Nanobody substitutions against ribosomal protein bS20

Target, the bacterial small ribosomal subunit protein bS20: MPNSVSAKKSHRQSLRRRARNRGQRSALRTAVRKVRDAVANGENEEATKLLAAATSKLDRAACKNLIHANKARRTKSRLNKLVNKNAQ

Starting binder, a 118-residue nanobody (VHH): QVQLQESGGGLVQAGGSLRLSCAASAANFRIYSMGWYRQAPGKERAAAAAANIRGNIYAADSVKGRFTISRDNAKNTVYLQMNSLKPEDTAVYYCAAVIATPNLDRYWGQGTQVTVSS

A model of the two together, with the target as the first chain:
């Protein structure tokens, strides 16, 4: 039954993709949270460093269609505003 | 939305200690990252120590090992224990309550003067 073997392989690949995507979304949320925490603690230099890392992850996630490009753009804009306010 | 009242500042000799207190009037104190900033003459206000809502502690390199921040959520109060004080620690110390989501909202106390004589 070639269709049965192919269907089981396709199902396993789907489960692995879903698990990887959940982990990648969680890592993205963590990167964004780290920026906000550093800003809240007044850590100006650390916030700038973490902003660069979060920006890279947001751009890559949008390229992979893990998140919509508009969401990545909005999130980057909001984080940049936070970090710039913190440097004042 | 948040009012902060500092106390405990004063004049102290080098090597001495002071404990600052900051009482907050807030409906939900637990959602604020609390911190102590300081502004020395001719310098910009900078974070000295902070405690976020997740329990993470920050201390500036210049005060690590000497200053300890703690918070009492039941009393809506944050403390700064300052040990081994140096003349360089002379500044106005401000309590701050901060929420950084979705926008940065930062609330300041009036400031309390700490003067460390040599």
């Amino acid at each position: 039954m070639p269709n049965s073997v192919s269907a089981k392989k396709s199902h396993r690949q789907s489960l692995r993709r879903r698990a990887r995507n959940r982990g990648q979304r969680s890592a993205l949320r963590t990167a964004v949270r780290k920026v906000r925490d550093a800003v809240a603690n007044g850590e100006n230099e650390e916030a700038t460093k973490l902003l660069a890392a979060a920006t890279s992850k947001l751009d890559r996630a949008a390229c992979k269609n893990l998140i919509h490009a508009n969401k990545a753009r909005r999130t980057k804009s909001r984080l940049n505003k936070l970090v710039n306010k913190n440097a004042q | 939305q948040v009012q902060l009242q500092e106390s405990g500042g004063g004049l102290v000799q080098a090597g001495g200690s002071l404990r600052l207190s900051c009482a907050a009037s807030a409906a939900n104190f637990r959602i604020y990252s609390m911190g102590w900033y300081r502004q020395a003459p001719g310098k910009e206000r900078a974070a000295a120590a902070a405690a976020n809502i997740r329990g993470n502690i920050y201390a500036a390199d210049s005060v690590k090992g000497r200053f300890t921040i703690s918070r009492d959520n039941a009393k809506n109060t944050v403390y700064l224990q300052m040990n081994s004080l140096k003349p360089e620690d002379t500044a106005v110390y401000y309590c701050a309550a901060v929420i950084a989501t979705p926008n940065l909202d930062r609330y300041w106390g009036q400031g309390t003067q700490v003067t460390v004589s040599s």

The site comprised a helical stretch of the target from R33 to N41, the loop residues G42 and E43, and a second helical patch around K85 and N86. The nanobody's CDR2 initially faced target R33, D37, N41 and E43, while CDR3 met R36, V39, A40, K85 and N86. Numbering is sequential along each chain and follows no antibody scheme. All structures and binding changes were computed with a model, and none was measured.

Candidate 1. Versus the starting design, the R54S variant was predicted to be a far weaker binder. In CDR2, R54 had formed a salt bridge with target D37 and rested against R33, despite their like charges. The serine variant could not be placed reliably on the target. Its short, neutral side chain presumably could not replace the charge pairing.

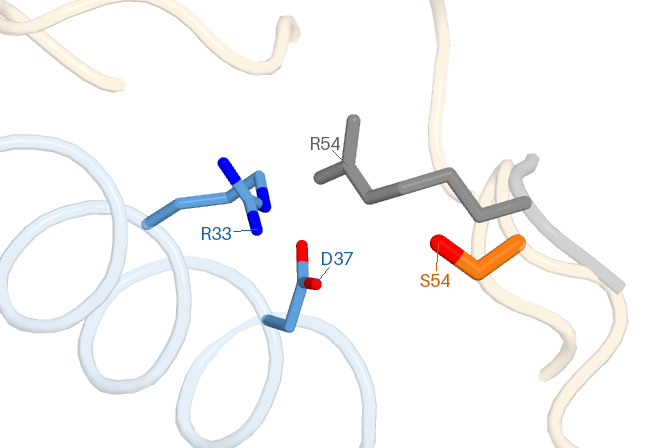
R54S beside target R33 and D37, with the old side chain in gray, the new one in orange and target residues in blue. Each close-up shows one of several predicted models, with close polar atoms joined by dashes; some don't hold up in repeat predictions, and the text doesn't count them.

Candidate 2. With L104G introduced, the computed verdict for binding was impairment. This CDR3 leucine had packed against target V39 and K85, whereas glycine offered only a backbone hydrogen bond to K85. Binder P102 gained contact with target R78 and K81, apparently too little to make up for the missing hydrophobic side chain.

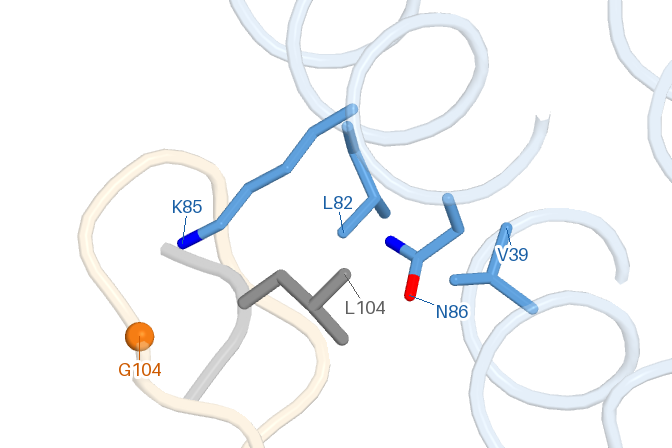
L104G with target V39, L82, K85 and N86.

Candidate 3. T101A was scored, and the predicted verdict was a gain. Both threonine and alanine at this CDR3 position lay against target R36, and binder A100 picked up contact with target V39. The smaller residue may have let the loop settle more closely. T101A was carried forward.

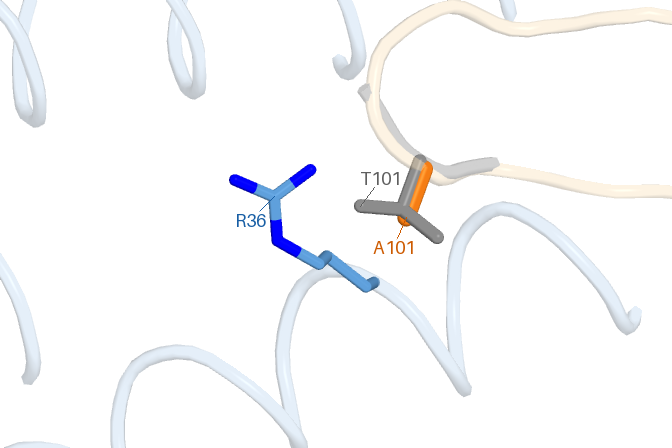
T101A beside target R36.

Candidate 4. Applied to the running best, Y58G was predicted to be severely detrimental to binding. The CDR2 tyrosine had covered target N41 and E43, where the helix gives way to a loop. With glycine, no dependable binding arrangement emerged, suggesting that the interface relied on a side chain covering this surface.

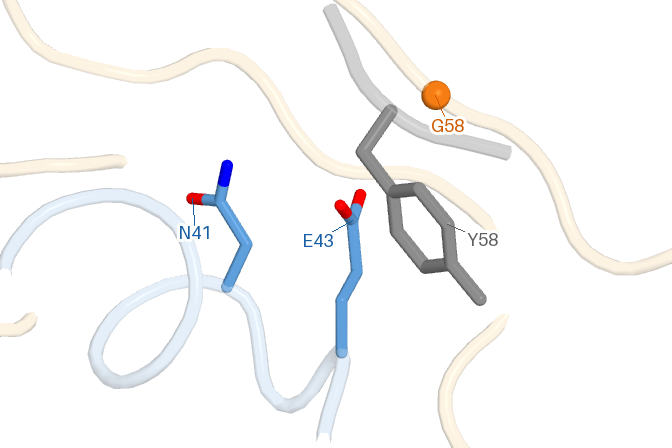
Y58G with target N41 and E43.

Candidate 5. Against the target, the A100D form performed better than the running best in the model. In CDR3, A100 had packed against target R36, V39 and A40 and made a backbone hydrogen bond to R36. Aspartate only grazed R36, but the surrounding contacts shifted. Binder A101 and P102 gained backbone hydrogen bonds to target R36, and N103 gained one to K85, while A101 lost its packing against R36 and L104 lost its contacts with K85. The benefit may have come from this rearrangement, or from negative charge near an arginine. A100D was kept alongside T101A.

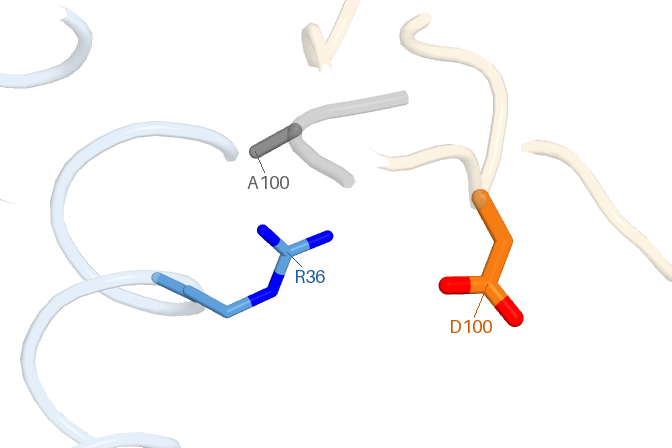
A100D near target R36, with the old binder laid onto the new pose.

Candidate 6. Versus the running best, the A101E variant was predicted to be about as good a binder. Glutamate kept alanine's backbone hydrogen bond to target R36 but formed no salt bridge, so the added charge appeared to go unused. Alanine stayed.

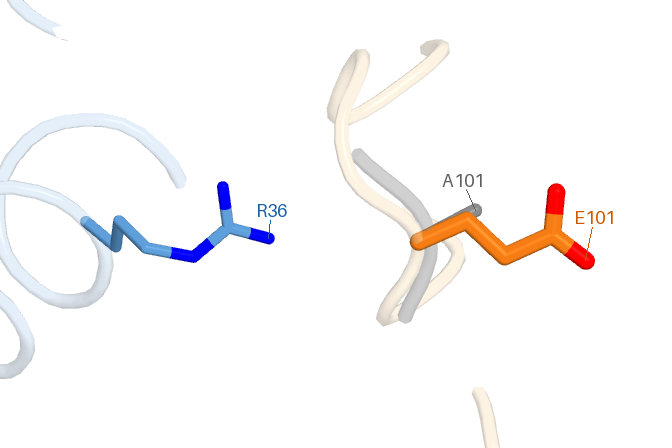
A101E beside target R36.

Candidate 7. With N103T introduced, the modelled verdict for binding was essentially no change. Both residues at this CDR3 position bonded to target K85 through the backbone, which requires no particular side chain. The running best stood.

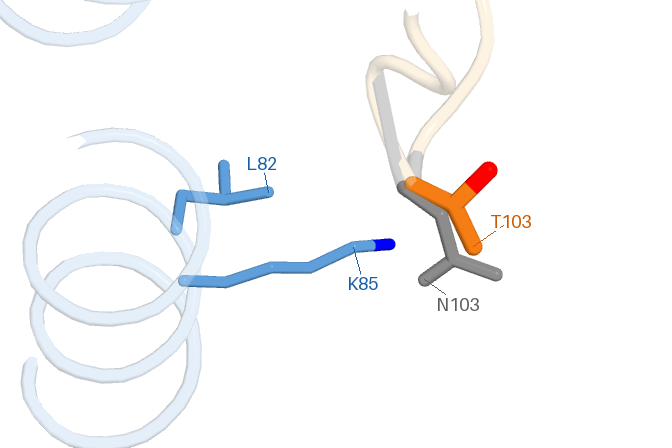
N103T with target L82 and K85.

Candidate 8. Scoring A50L returned a large predicted loss. The small CDR2 alanine had sat against target N41, and with leucine the model found no convincing placement for the binder. A branched, nonpolar side chain may have fitted poorly against this polar residue, though there were no new contacts to confirm it.

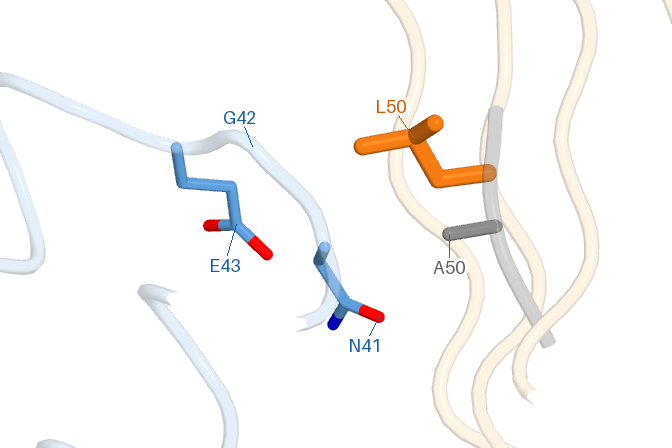
A50L with target N41, G42 and E43.

Candidate 9. Applied together, A101N/N103T were predicted to be beneficial for binding. The two positions kept their backbone hydrogen bonds to target R36 and K85, respectively, and binder D100 now formed a salt bridge with R36. Since N103T alone had been neutral, the gain pointed to N101, either by itself or in concert with T103. The loop may have held the aspartate in a better position for charge pairing. Both substitutions were carried forward.

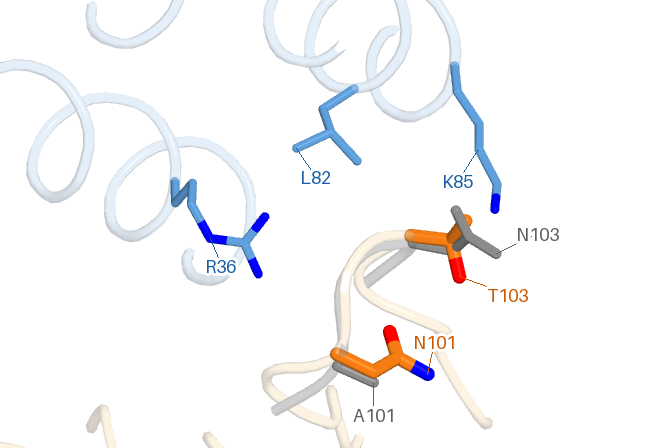
A101N/N103T with target R36, L82 and K85.

Candidate 10. The D100L form performed worse than the running best in the calculation. Leucine gave up the salt bridge to target R36 and only brushed R36 and A40. It apparently found too little nonpolar surface to repay the lost charge pair, and D100 was retained.

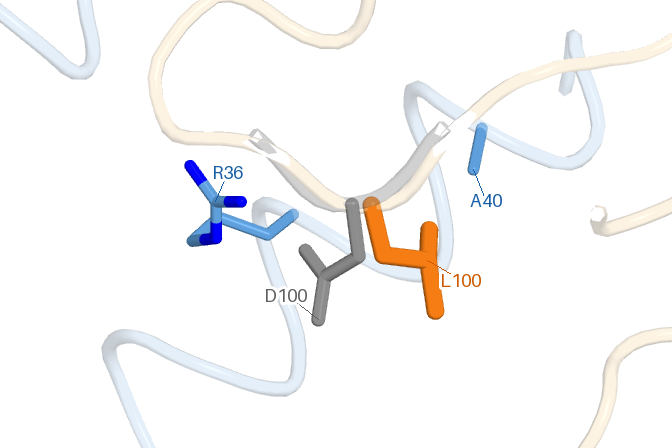
D100L with target R36 and A40.

Candidate 11. Versus the running best, the A50H variant was expected to bind about equally well. Histidine preserved alanine's contact with target N41, packed against A40 and hydrogen-bonded to the A40 backbone, while binder R54 lost its packing against target R33. Bulk alone therefore seemed not to explain the leucine result, although CDR3 had changed between the two tests. Histidine's polar ring may have paid for the room it took. Alanine stayed.

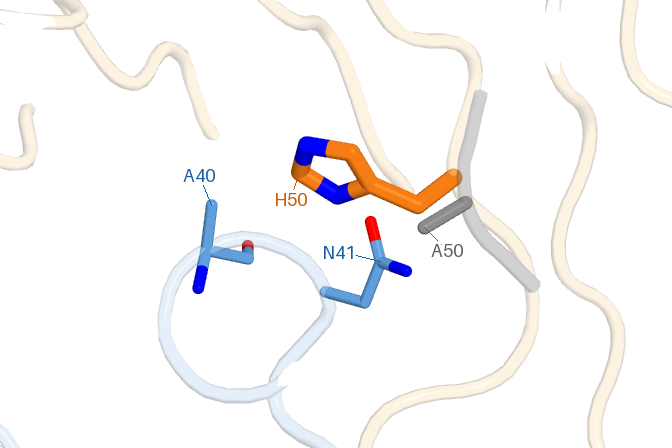
A50H with target A40 and N41.

Candidate 12. With Y58M introduced, the computed verdict was no appreciable change in binding. Methionine lay against target N41 and E43 as tyrosine had, suggesting that a long, flexible side chain could stand in for the aromatic ring. It was not adopted.

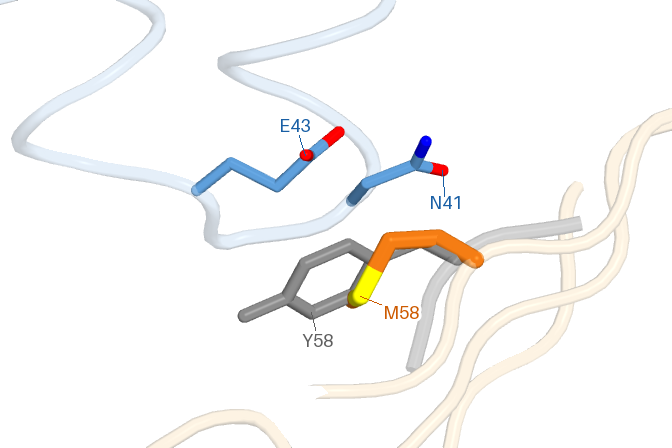
Y58M with target N41 and E43.

Candidate 13. T103S was scored, and the predicted verdict was neutral. Serine maintained the backbone hydrogen bond to target K85, so threonine's extra methyl group seemed to contribute little. T103 remained.

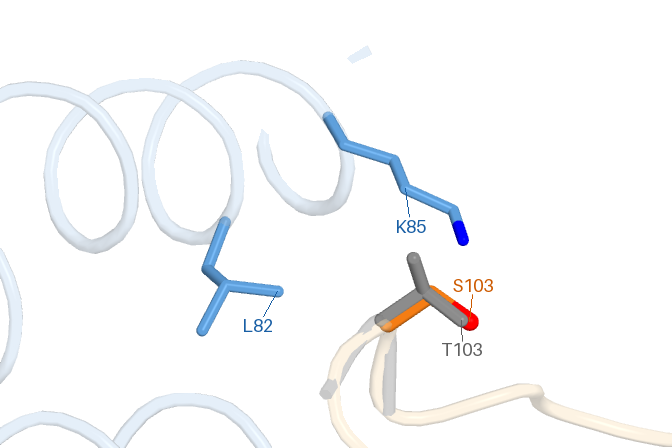
T103S with target L82 and K85.

Candidate 14. Applied to this binder, N101Y was predicted to be detrimental to binding. The backbone hydrogen bond to target R36 gave way to a glancing contact, and binder D100 came close to the like-charged target D37. The bulky ring may have displaced the loop, costing a bond and adding repulsion. N101 was kept.

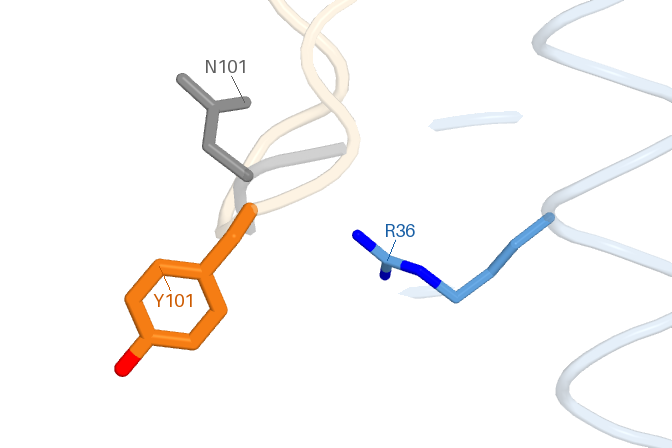
N101Y beside target R36.

Candidate 15. Against the target, the modelled N52K form performed worse than the running best. In CDR2, N52 had made only marginal contact with target D37 and N41. Lysine packed against D37 and formed a salt bridge with it, but binder R54 lost both its own bridge to D37 and its packing against R33. The new charge appeared to compete for a partner that was already engaged, and it was dropped.

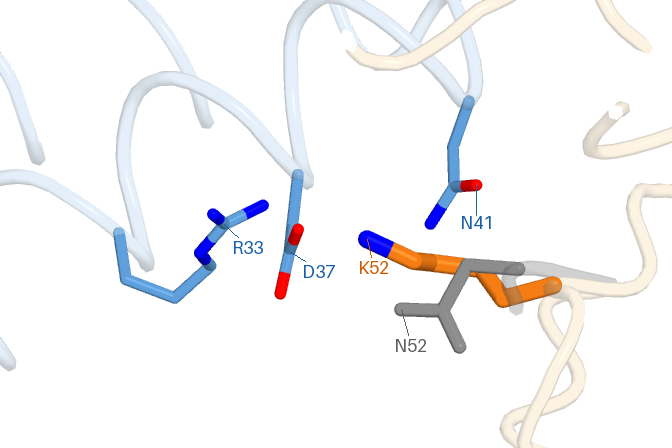
N52K with target R33, D37 and N41.

Candidate 16. Versus the running best, the L104Q variant was predicted to be the weaker binder. By this stage leucine nestled against target R36, V39 and L82. Glutamine contacted R36, A40 and L82 and hydrogen-bonded to the R36 backbone, but left V39, while binder R106 lost its hydrogen bond to the target A40 backbone. Together with the glycine result, this suggested a preference for hydrophobic bulk, and leucine stayed.

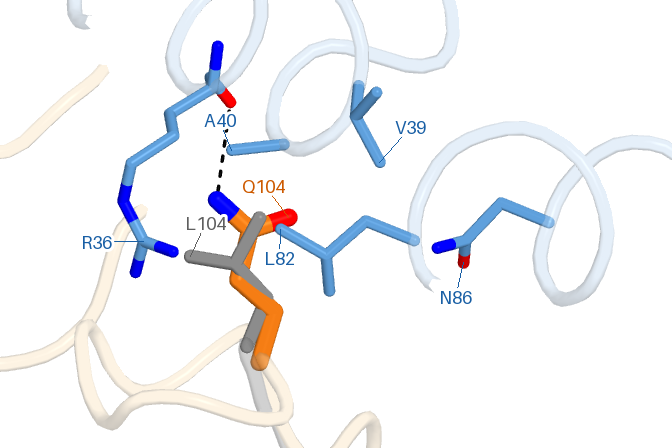
L104Q with target R36, V39, A40, L82 and N86.

Candidate 17. With N56F introduced, the predicted verdict for binding was no real change. This CDR2 asparagine had scarcely reached target D37, and phenylalanine made no consistent contact. The position seemed too peripheral to matter, and the running best stood.

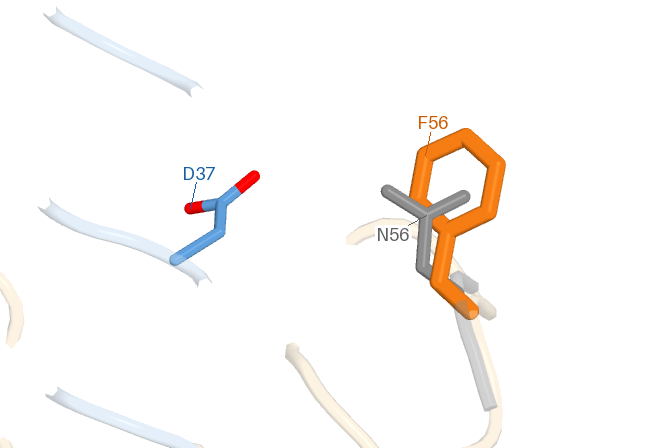
N56F near target D37.

Candidate 18. Scoring Y58F returned a neutral prediction. Phenylalanine covered target N41 and E43 just as tyrosine had, implying that the hydroxyl was dispensable. Tyrosine was retained.

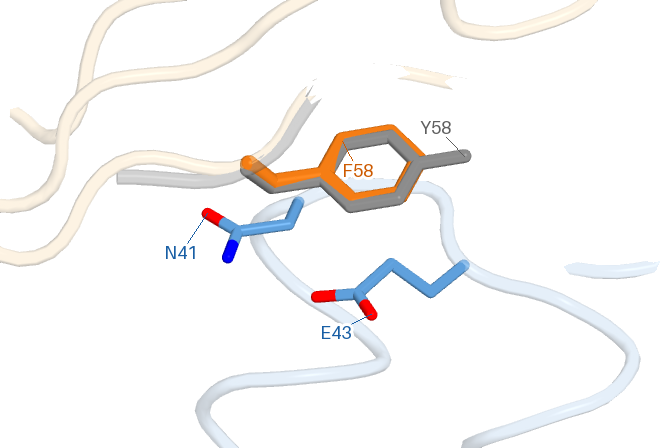
Y58F with target N41 and E43.

The overall best was candidate 9, carrying A100D/T101N/N103T relative to the start: QVQLQESGGGLVQAGGSLRLSCAASAANFRIYSMGWYRQAPGKERAAAAAANIRGNIYAADSVKGRFTISRDNAKNTVYLQMNSLKPEDTAVYYCAAVIDNPTLDRYWGQGTQVTVSS

It was predicted to bind far better than the starting design, with moderate confidence in the modelled interface.

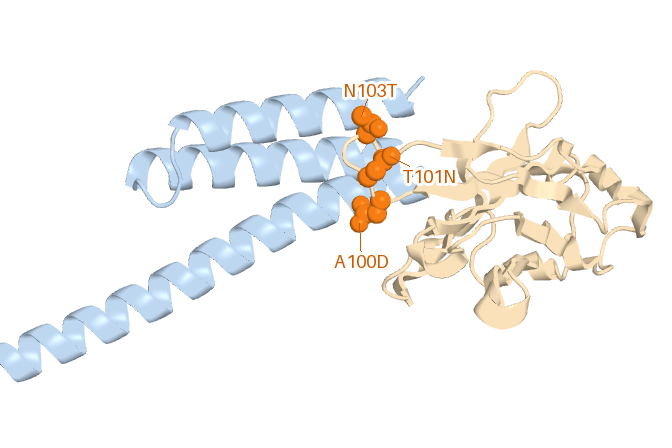
The final complex, with the target in pale blue, the binder in pale orange and the side chains that differ from the start as orange spheres.

The predictions favored a binder that met the target helix with complementary charges: R54 opposite target D37, and D100 opposite target R36. They also favored a hydrophobic leucine at binder position 104 against target R36, V39 and L82, and a sizeable side chain at 58 over target N41 and E43, where tyrosine, phenylalanine and methionine served alike.

Binder positions 101 and 103 bonded through their backbones to target R36 and K85. Asparagine was favored at 101, in the company of threonine or serine at 103, and position 50 accepted alanine or histidine. The final model also placed binder Y37 and A47 on target G42, V98 on A40 and D105 in a salt bridge with K85, with R106 hydrogen-bonded to target V39, A40 and N86, though none of these binder positions was varied.

The predictions argued against removing the charge at binder position 54 or 100, stripping 58 or 104 to glycine, and placing glutamine at 104, leucine at 50 or tyrosine at 101. They also disfavored lysine at 52, whose new salt bridge came at the expense of an existing one.